User: How can a binder grip a surface where greasy methionine, leucine and phenylalanine side chains lie among acidic ones that prefer water? My target is a carrier domain-containing protein from Actinomycetes, and my design is a 71-residue minibinder.

Target: MLRKSEKGVAMNRAELAGAVRTQVALVVGVDEEEIEEGTDLREKYDIDSLELMEIGTRLEKVLGYRFQVEDFMHVRSVGDTIDLLQEQA

Starting design: SPRERRRRKRALRHLFNIAKLMARRAGAPDLIAAIFQAVFELLRNNTTDELYPILARLEAENGDPPDPEDQ

Predicted complex (target, then binder):
């Protein structure tokens, strides 16, 4: 992650959503434009918990954020992920 | 690609089994949580390049990994 900010989360919601969509798209193999914020990723893309861990660690590297595994295990959508990231503000 | 995603999922299942053995050896009281914590830490440490040869060898020796259906 580039060190643009010491806080690590200076991005607005739209920028966070883009980053999350990019990582989900890479793991699932779809176009990021298909992914709606509210879509249940486990149901629509058949993402299991292990793939979710991969998405989470990829996001940590890109954004400079640290997820707690337990919190991330409850994520079901791009919106849920953004909400977790914004809780660090 | 679907083929690449399927290969990645198999590798992740092998990683899960290694993490499970580690968690059991450590005597973790909440095994499921310890396993996923170990998986997450292995993925964080940029060990994917080092892990792929090991995971590929395990796949060749064992065939299909155990079904994680109950996990």

Reply: This design faces the target's acids with basic residues from its first helix, and covers the patch around target Met53 with its second. All structures and binding outcomes here are computational predictions, and none comes from an assay. Each mutant is compared with the incumbent, the best design so far.

User: What happens with lysine 9 to glutamate and leucine 12 to lysine?

Reply: Binder Lys9 forms a salt bridge with target Asp48, while Leu12 rests against target Leu50 and Glu51. The mutant is a far poorer predicted binder, with no reliable pose. An acid among acids and a charge beside a leucine could both contribute.

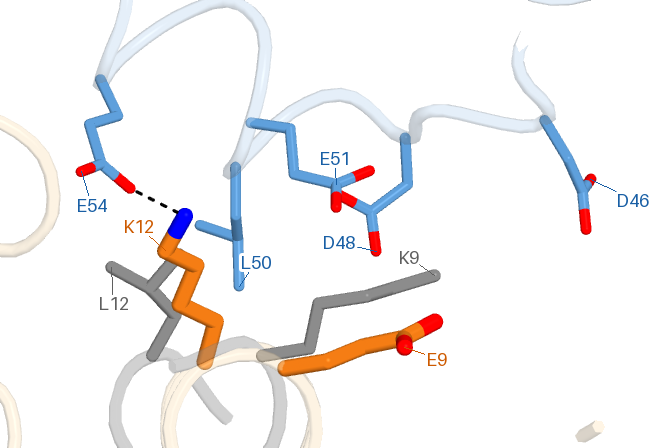
Lysine 9 to glutamate and leucine 12 to lysine, with old side chains gray, new ones orange, and target residues including Asp48, Leu50 and Glu51 blue. Only one of the repeated predictions is pictured each time, with dashes for its possible hydrogen bonds; the text goes by what most predictions agree on, which may be fewer bonds.

User: And phenylalanine 40 to tyrosine with leucine 43 to serine?

Reply: Both binder residues cover target Met53 and Thr57, and Phe40 also reaches target Phe67 and Val69. The pair is predicted to weaken binding greatly. No dependable complex emerges, but burying a hydroxyl and losing leucine's bulk are plausible costs.

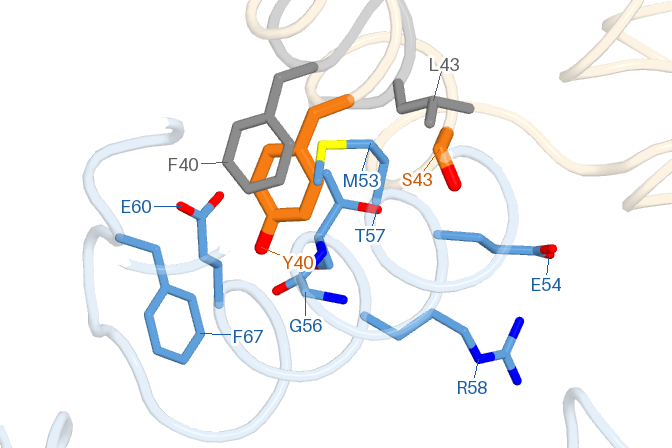
Phenylalanine 40 to tyrosine and leucine 43 to serine, overlaid on the earlier pose near target Met53 and Thr57.

User: What about arginine 5 to threonine?

Reply: Binder Arg5 lies against target Val28, pairs with Glu51, and hydrogen-bonds to the target backbone at Tyr45 and Asp46. Threonine underperforms in silico. Its placement is uncertain, but a short, neutral side chain probably cannot span those partners.

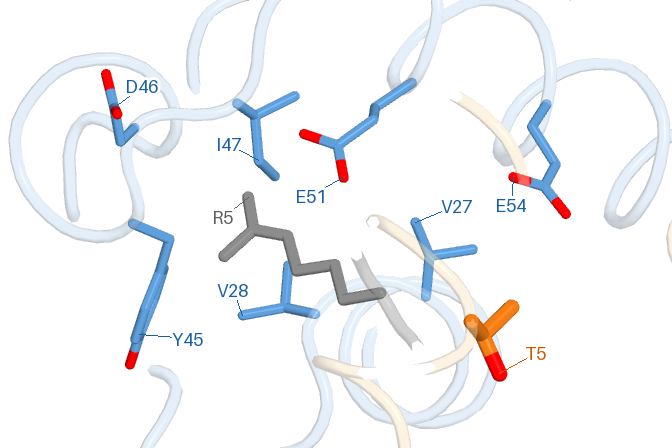
Arginine 5 to threonine, overlaid on the earlier pose near target Val28, Asp46 and Glu51.

User: And arginine 5 to lysine?

Reply: The same arginine contacts are at stake, and this substitution is predicted to impair binding. The pose is unresolved. Since lysine keeps the charge, arginine's flat guanidinium group, with its several hydrogen-bond donors, seems to matter.

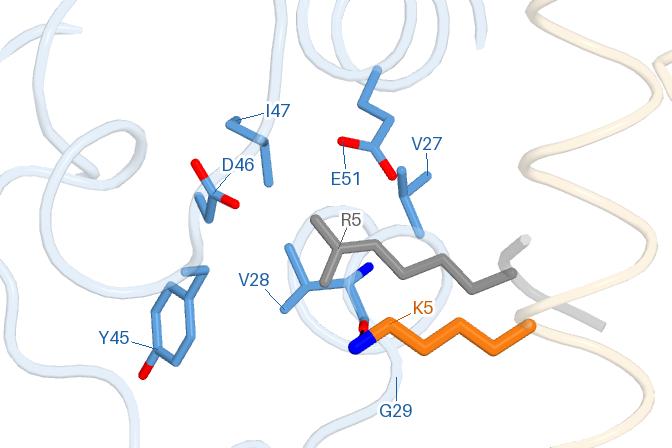
Arginine 5 to lysine near target Tyr45, Asp46 and Glu51.

User: What does phenylalanine 36 to tyrosine do?

Reply: Binder Phe36 touches target Ser49 and Met73. The mutant is a better predicted binder and becomes the incumbent. Tyr36 sits against target Ser49, Leu50 and Met53. No hydrogen bond to the target appears for its hydroxyl, so the gain may come from how the ring settles.

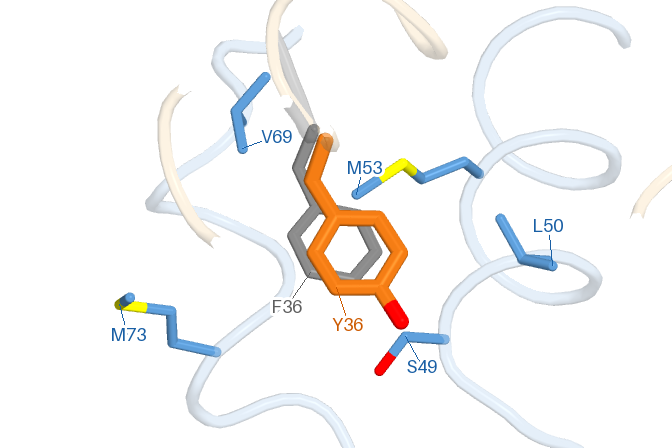
Phenylalanine 36 to tyrosine near target Ser49, Leu50, Met53 and Met73.

User: How about valine 39 to lysine with arginine 44 to proline?

Reply: Binder Val39 contacts target Leu50 and Met53, while Arg44 pairs with target Glu60 and hydrogen-bonds to the backbone of target Phe67. This mutant underperforms badly in silico and has no trustworthy pose. Lysine may bury a charge, and proline may disrupt the second helix.

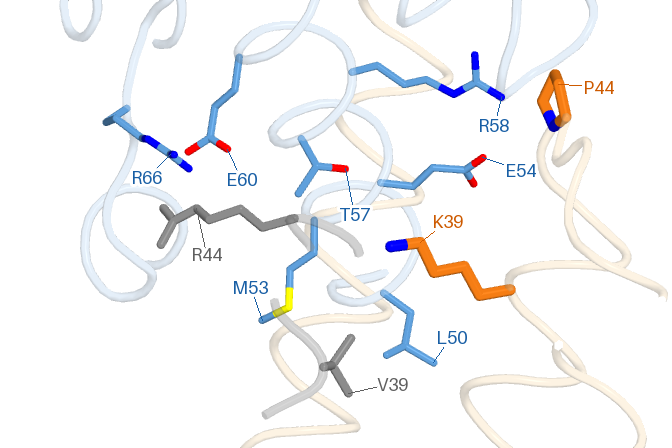
Valine 39 to lysine and arginine 44 to proline, overlaid on the earlier pose near target Met53 and Glu60.

User: And arginine 5 to phenylalanine with proline 68 to alanine?

Reply: Binder Arg5 holds its polar network, and Pro68, in a binder loop, touches target Leu50. Together the substitutions are predicted to impair binding severely. The new contacts are unknown. Phenylalanine cannot supply arginine's hydrogen bonds, though the loop change may share the blame.

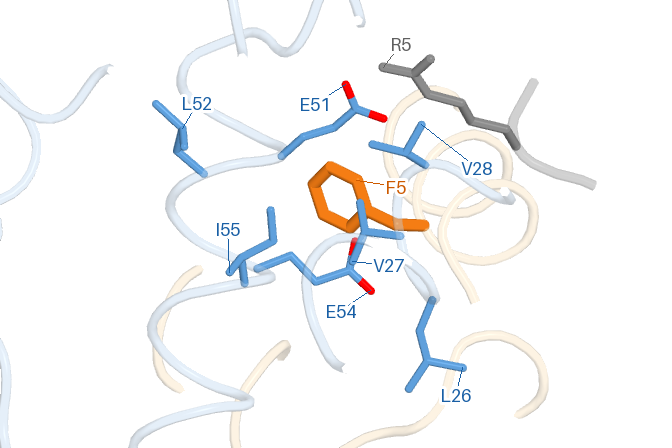
Arginine 5 to phenylalanine, overlaid on the earlier pose near target Val28 and Glu51.

User: What of arginine 6 to glutamate with aspartate 64 to valine?

Reply: Neither binder residue, in the first helix and a loop respectively, touches the target consistently. The pair is predicted to improve binding, and both are carried forward. The new residues also lack steady contacts, but binder Lys9 trades target Asp48 for Asp46, and binder Arg8 gains a salt bridge to target Glu54. Some backbone hydrogen bonds are lost, so the contacts offer no clear explanation.

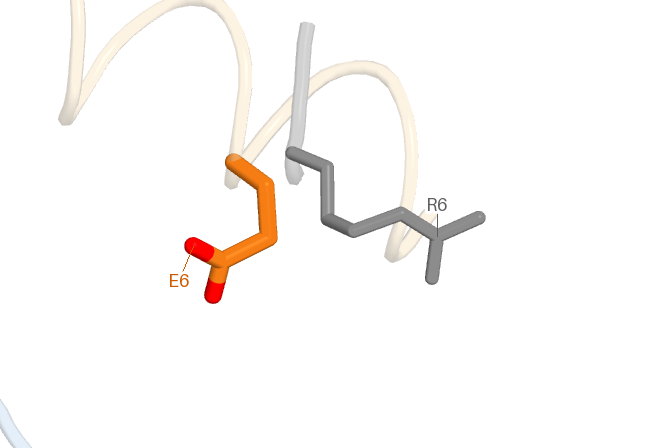
Arginine 6 to glutamate, with no target residue near enough to draw.

User: What about phenylalanine 40 to isoleucine with arginine 44 to leucine?

Reply: Binder Phe40 now nestles among target Met53, Thr57, Phe67, Val69 and Phe72, and Arg44 still pairs with target Glu60. The result is a much poorer predicted binder that cannot be placed reliably. Greasiness alone probably replaces neither a broad ring nor a salt bridge, though the two losses cannot be separated.

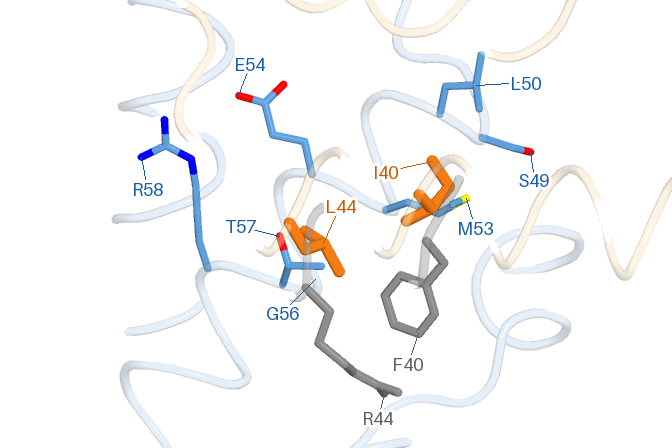
Phenylalanine 40 to isoleucine and arginine 44 to leucine, overlaid on the earlier pose near target Met53 and Thr57.

User: How does arginine 5 to histidine fare?

Reply: In the incumbent, Arg5 engages target Val28, Tyr45 and Glu51. Histidine is predicted to weaken binding sharply. It instead touches target Val27 and hydrogen-bonds to its backbone, while binder Lys9 loses its hold on target Asp46. The shorter, mostly neutral ring apparently cannot anchor this acidic region.

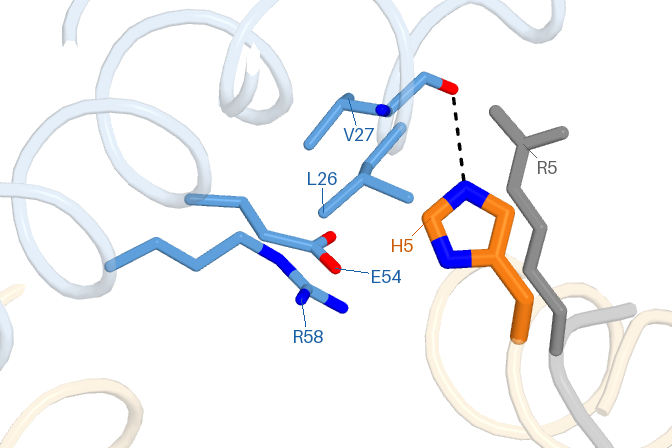
Arginine 5 to histidine near target Leu26 and Val27, with the old binder overlaid on the new pose.

User: And phenylalanine 40 to leucine with arginine 44 to tyrosine?

Reply: Binder Phe40 covers the hydrophobic patch, and Arg44 links target Glu60 and Phe67. In silico, the mutant underperforms by a wide margin, leaving its pose in doubt. Leucine may underfill the patch, and tyrosine offers the acid no positive charge.

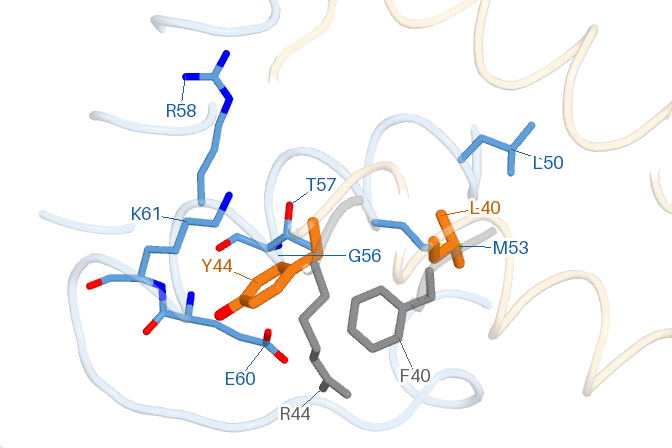
Phenylalanine 40 to leucine and arginine 44 to tyrosine, overlaid on the earlier pose near target Met53 and Glu60.

User: What happens with tyrosine 36 to serine and leucine 43 to histidine?

Reply: Binder Tyr36 spans target Ser49, Leu50, Met53 and Met73, while Leu43 meets target Met53 and Thr57. These substitutions are predicted to impair binding greatly. No clear arrangement results, but both plausibly strip nonpolar cover from target Met53.

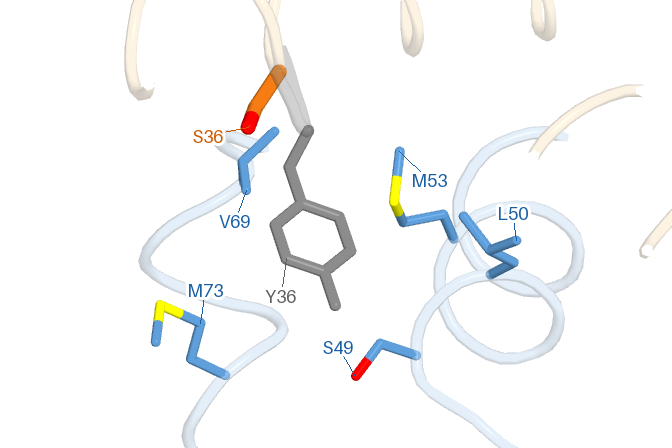
Tyrosine 36 to serine near target Ser49, Met53 and Met73.

User: And leucine 12 to valine with tyrosine 36 to methionine?

Reply: Both binder residues lean on target Leu50, with the tyrosine also reaching the nearby methionines. The mutant is a far poorer predicted binder, of uncertain orientation. Both replacements are hydrophobic, which suggests that reach or shape matters at one position or both.

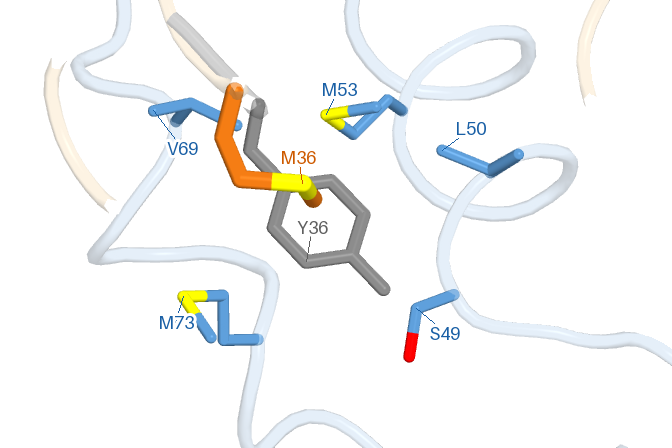
Tyrosine 36 to methionine near target Leu50, Met53 and Met73.

User: How about isoleucine 35 to glycine with threonine 48 to tyrosine?

Reply: Binder Ile35 has no lasting target contact, and Thr48, in the binder's third helix, only grazes target Glu54 and Arg58. This mutant outperforms the incumbent in silico and replaces it. Tyr48 lies against target Glu54 and hydrogen-bonds to it, and binder Leu43 now touches that glutamate too. Tyrosine's reach is a plausible cause, although Gly35, still without a steady contact, could act indirectly.

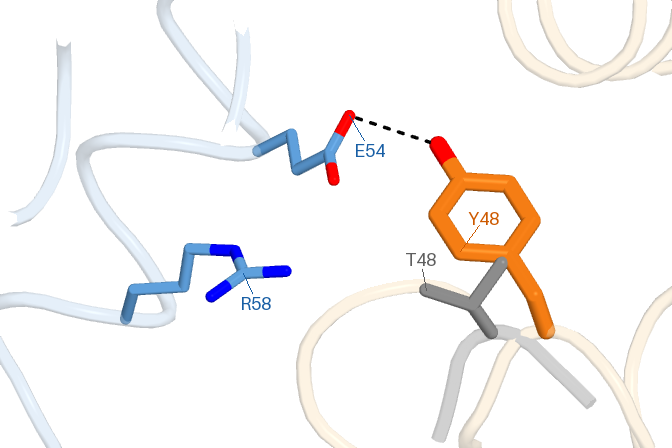
Threonine 48 to tyrosine near target Glu54 and Arg58.

User: What does leucine 43 to proline do?

Reply: Binder Leu43 rests on target Met53, Glu54 and Thr57. Proline is predicted to weaken binding drastically, and no convincing pose remains. It probably both removes packing and distorts the helix, since it lacks a backbone amide hydrogen.

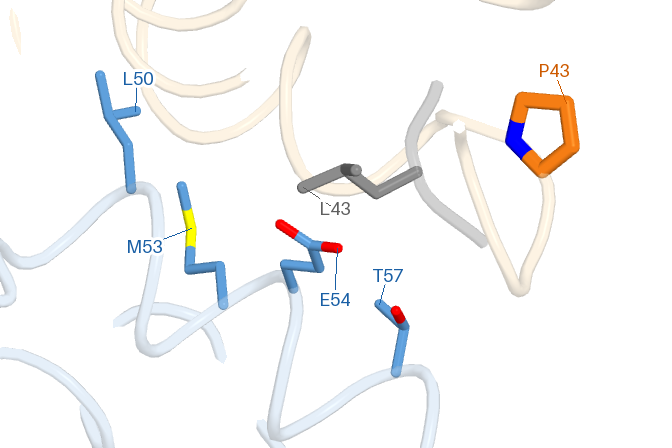
Leucine 43 to proline, overlaid on the earlier pose near target Met53, Glu54 and Thr57.

User: And arginine 5 to lysine with lysine 9 to glutamate?

Reply: Both binder residues pair with target Glu51, and Lys9 also holds target Asp46. The mutant underperforms heavily in silico, with its contacts unresolved. Lysine at position 5 alone costs less in the starting design, so repulsion of the new glutamate may add to the damage.

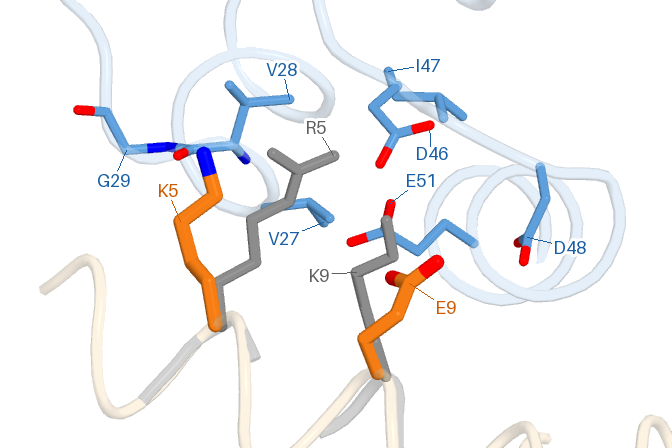
Arginine 5 to lysine and lysine 9 to glutamate, overlaid on the earlier pose near target Asp46 and Glu51.

User: What of arginine 5 to asparagine with leucine 12 to phenylalanine?

Reply: Binder Arg5 reaches target Tyr45 and Glu51, and Leu12 touches target Leu50. This is a much poorer predicted binder, lacking a settled pose. Asparagine is probably too short and cannot form the salt bridge, while phenylalanine may crowd the interface.

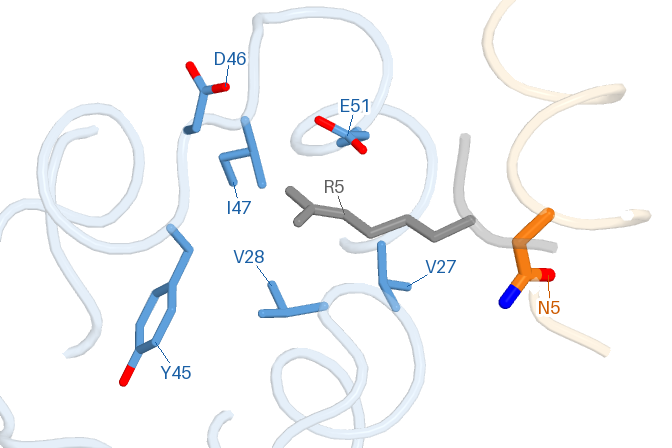
Arginine 5 to asparagine near target Val28, Tyr45 and Glu51.

User: And leucine 15 to methionine with phenylalanine 40 to tryptophan?

Reply: Binder Leu15 makes no persistent target contact, while Phe40 occupies the hydrophobic patch. The pair is predicted to impair binding. Trp40 keeps the ring's partners and adds target Gly56, and Met15 stays uninvolved. Other contacts form, but binder Gln37 leaves target Val69 and binder Tyr48 loses its hydrogen bond to target Glu54. The larger ring may shift the binder.

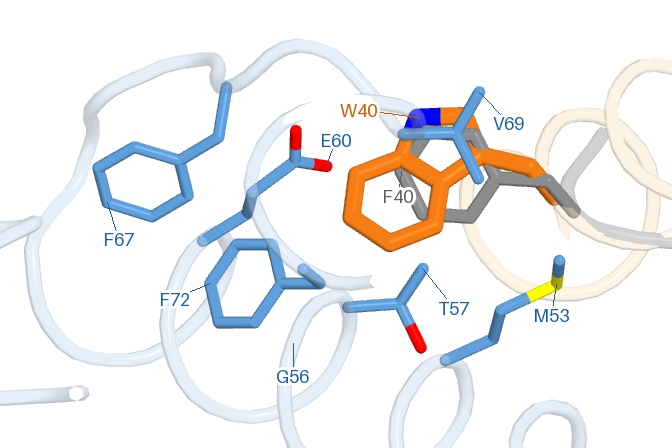
Phenylalanine 40 to tryptophan near target Met53, Gly56, Phe67 and Phe72.

User: Which design ranks highest overall?

Reply: It combines arginine 6 to glutamate, isoleucine 35 to glycine, phenylalanine 36 to tyrosine, threonine 48 to tyrosine and aspartate 64 to valine, and is a far better predicted binder than the start.

Its sequence: SPRERERRKRALRHLFNIAKLMARRAGAPDLIAAGYQAVFELLRNNTYDELYPILARLEAENGVPPDPEDQ

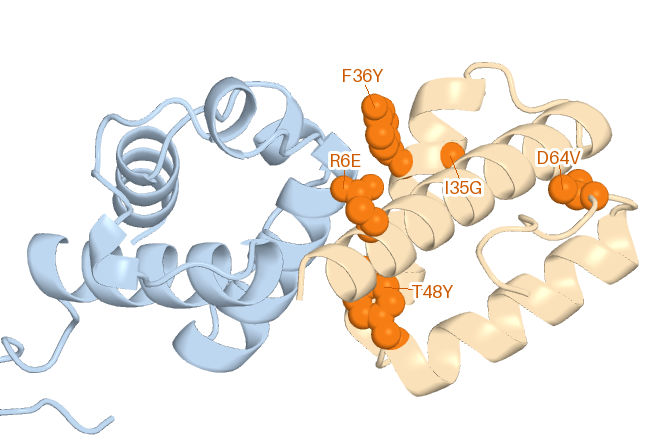
The whole final complex, with the target pale blue, the binder pale orange, and side chains that differ from the start as orange spheres.

User: So what does this target want from a binder?

Reply: The predictions favor positive charges facing its acids: binder Arg5 at target Glu51, binder Lys9 at target Asp46 and Glu51, and binder Arg44 at target Glu60. The evidence is clearest at position 5, where even lysine falls short.

Over target Leu50, Met53 and their neighbors, they favor closely fitted packing, with aromatic Tyr36 and Phe40 and aliphatic Leu12, Val39 and Leu43 on the binder. Binder Tyr48 adds a hydrogen bond to target Glu54. Of these positions, only 36 and 43 are changed alone, so the other preferences are less certain.

They disfavor acids facing the acidic region, charged or small polar residues on the hydrophobic patch, proline in the second helix, and replacements that stay greasy but alter the fit.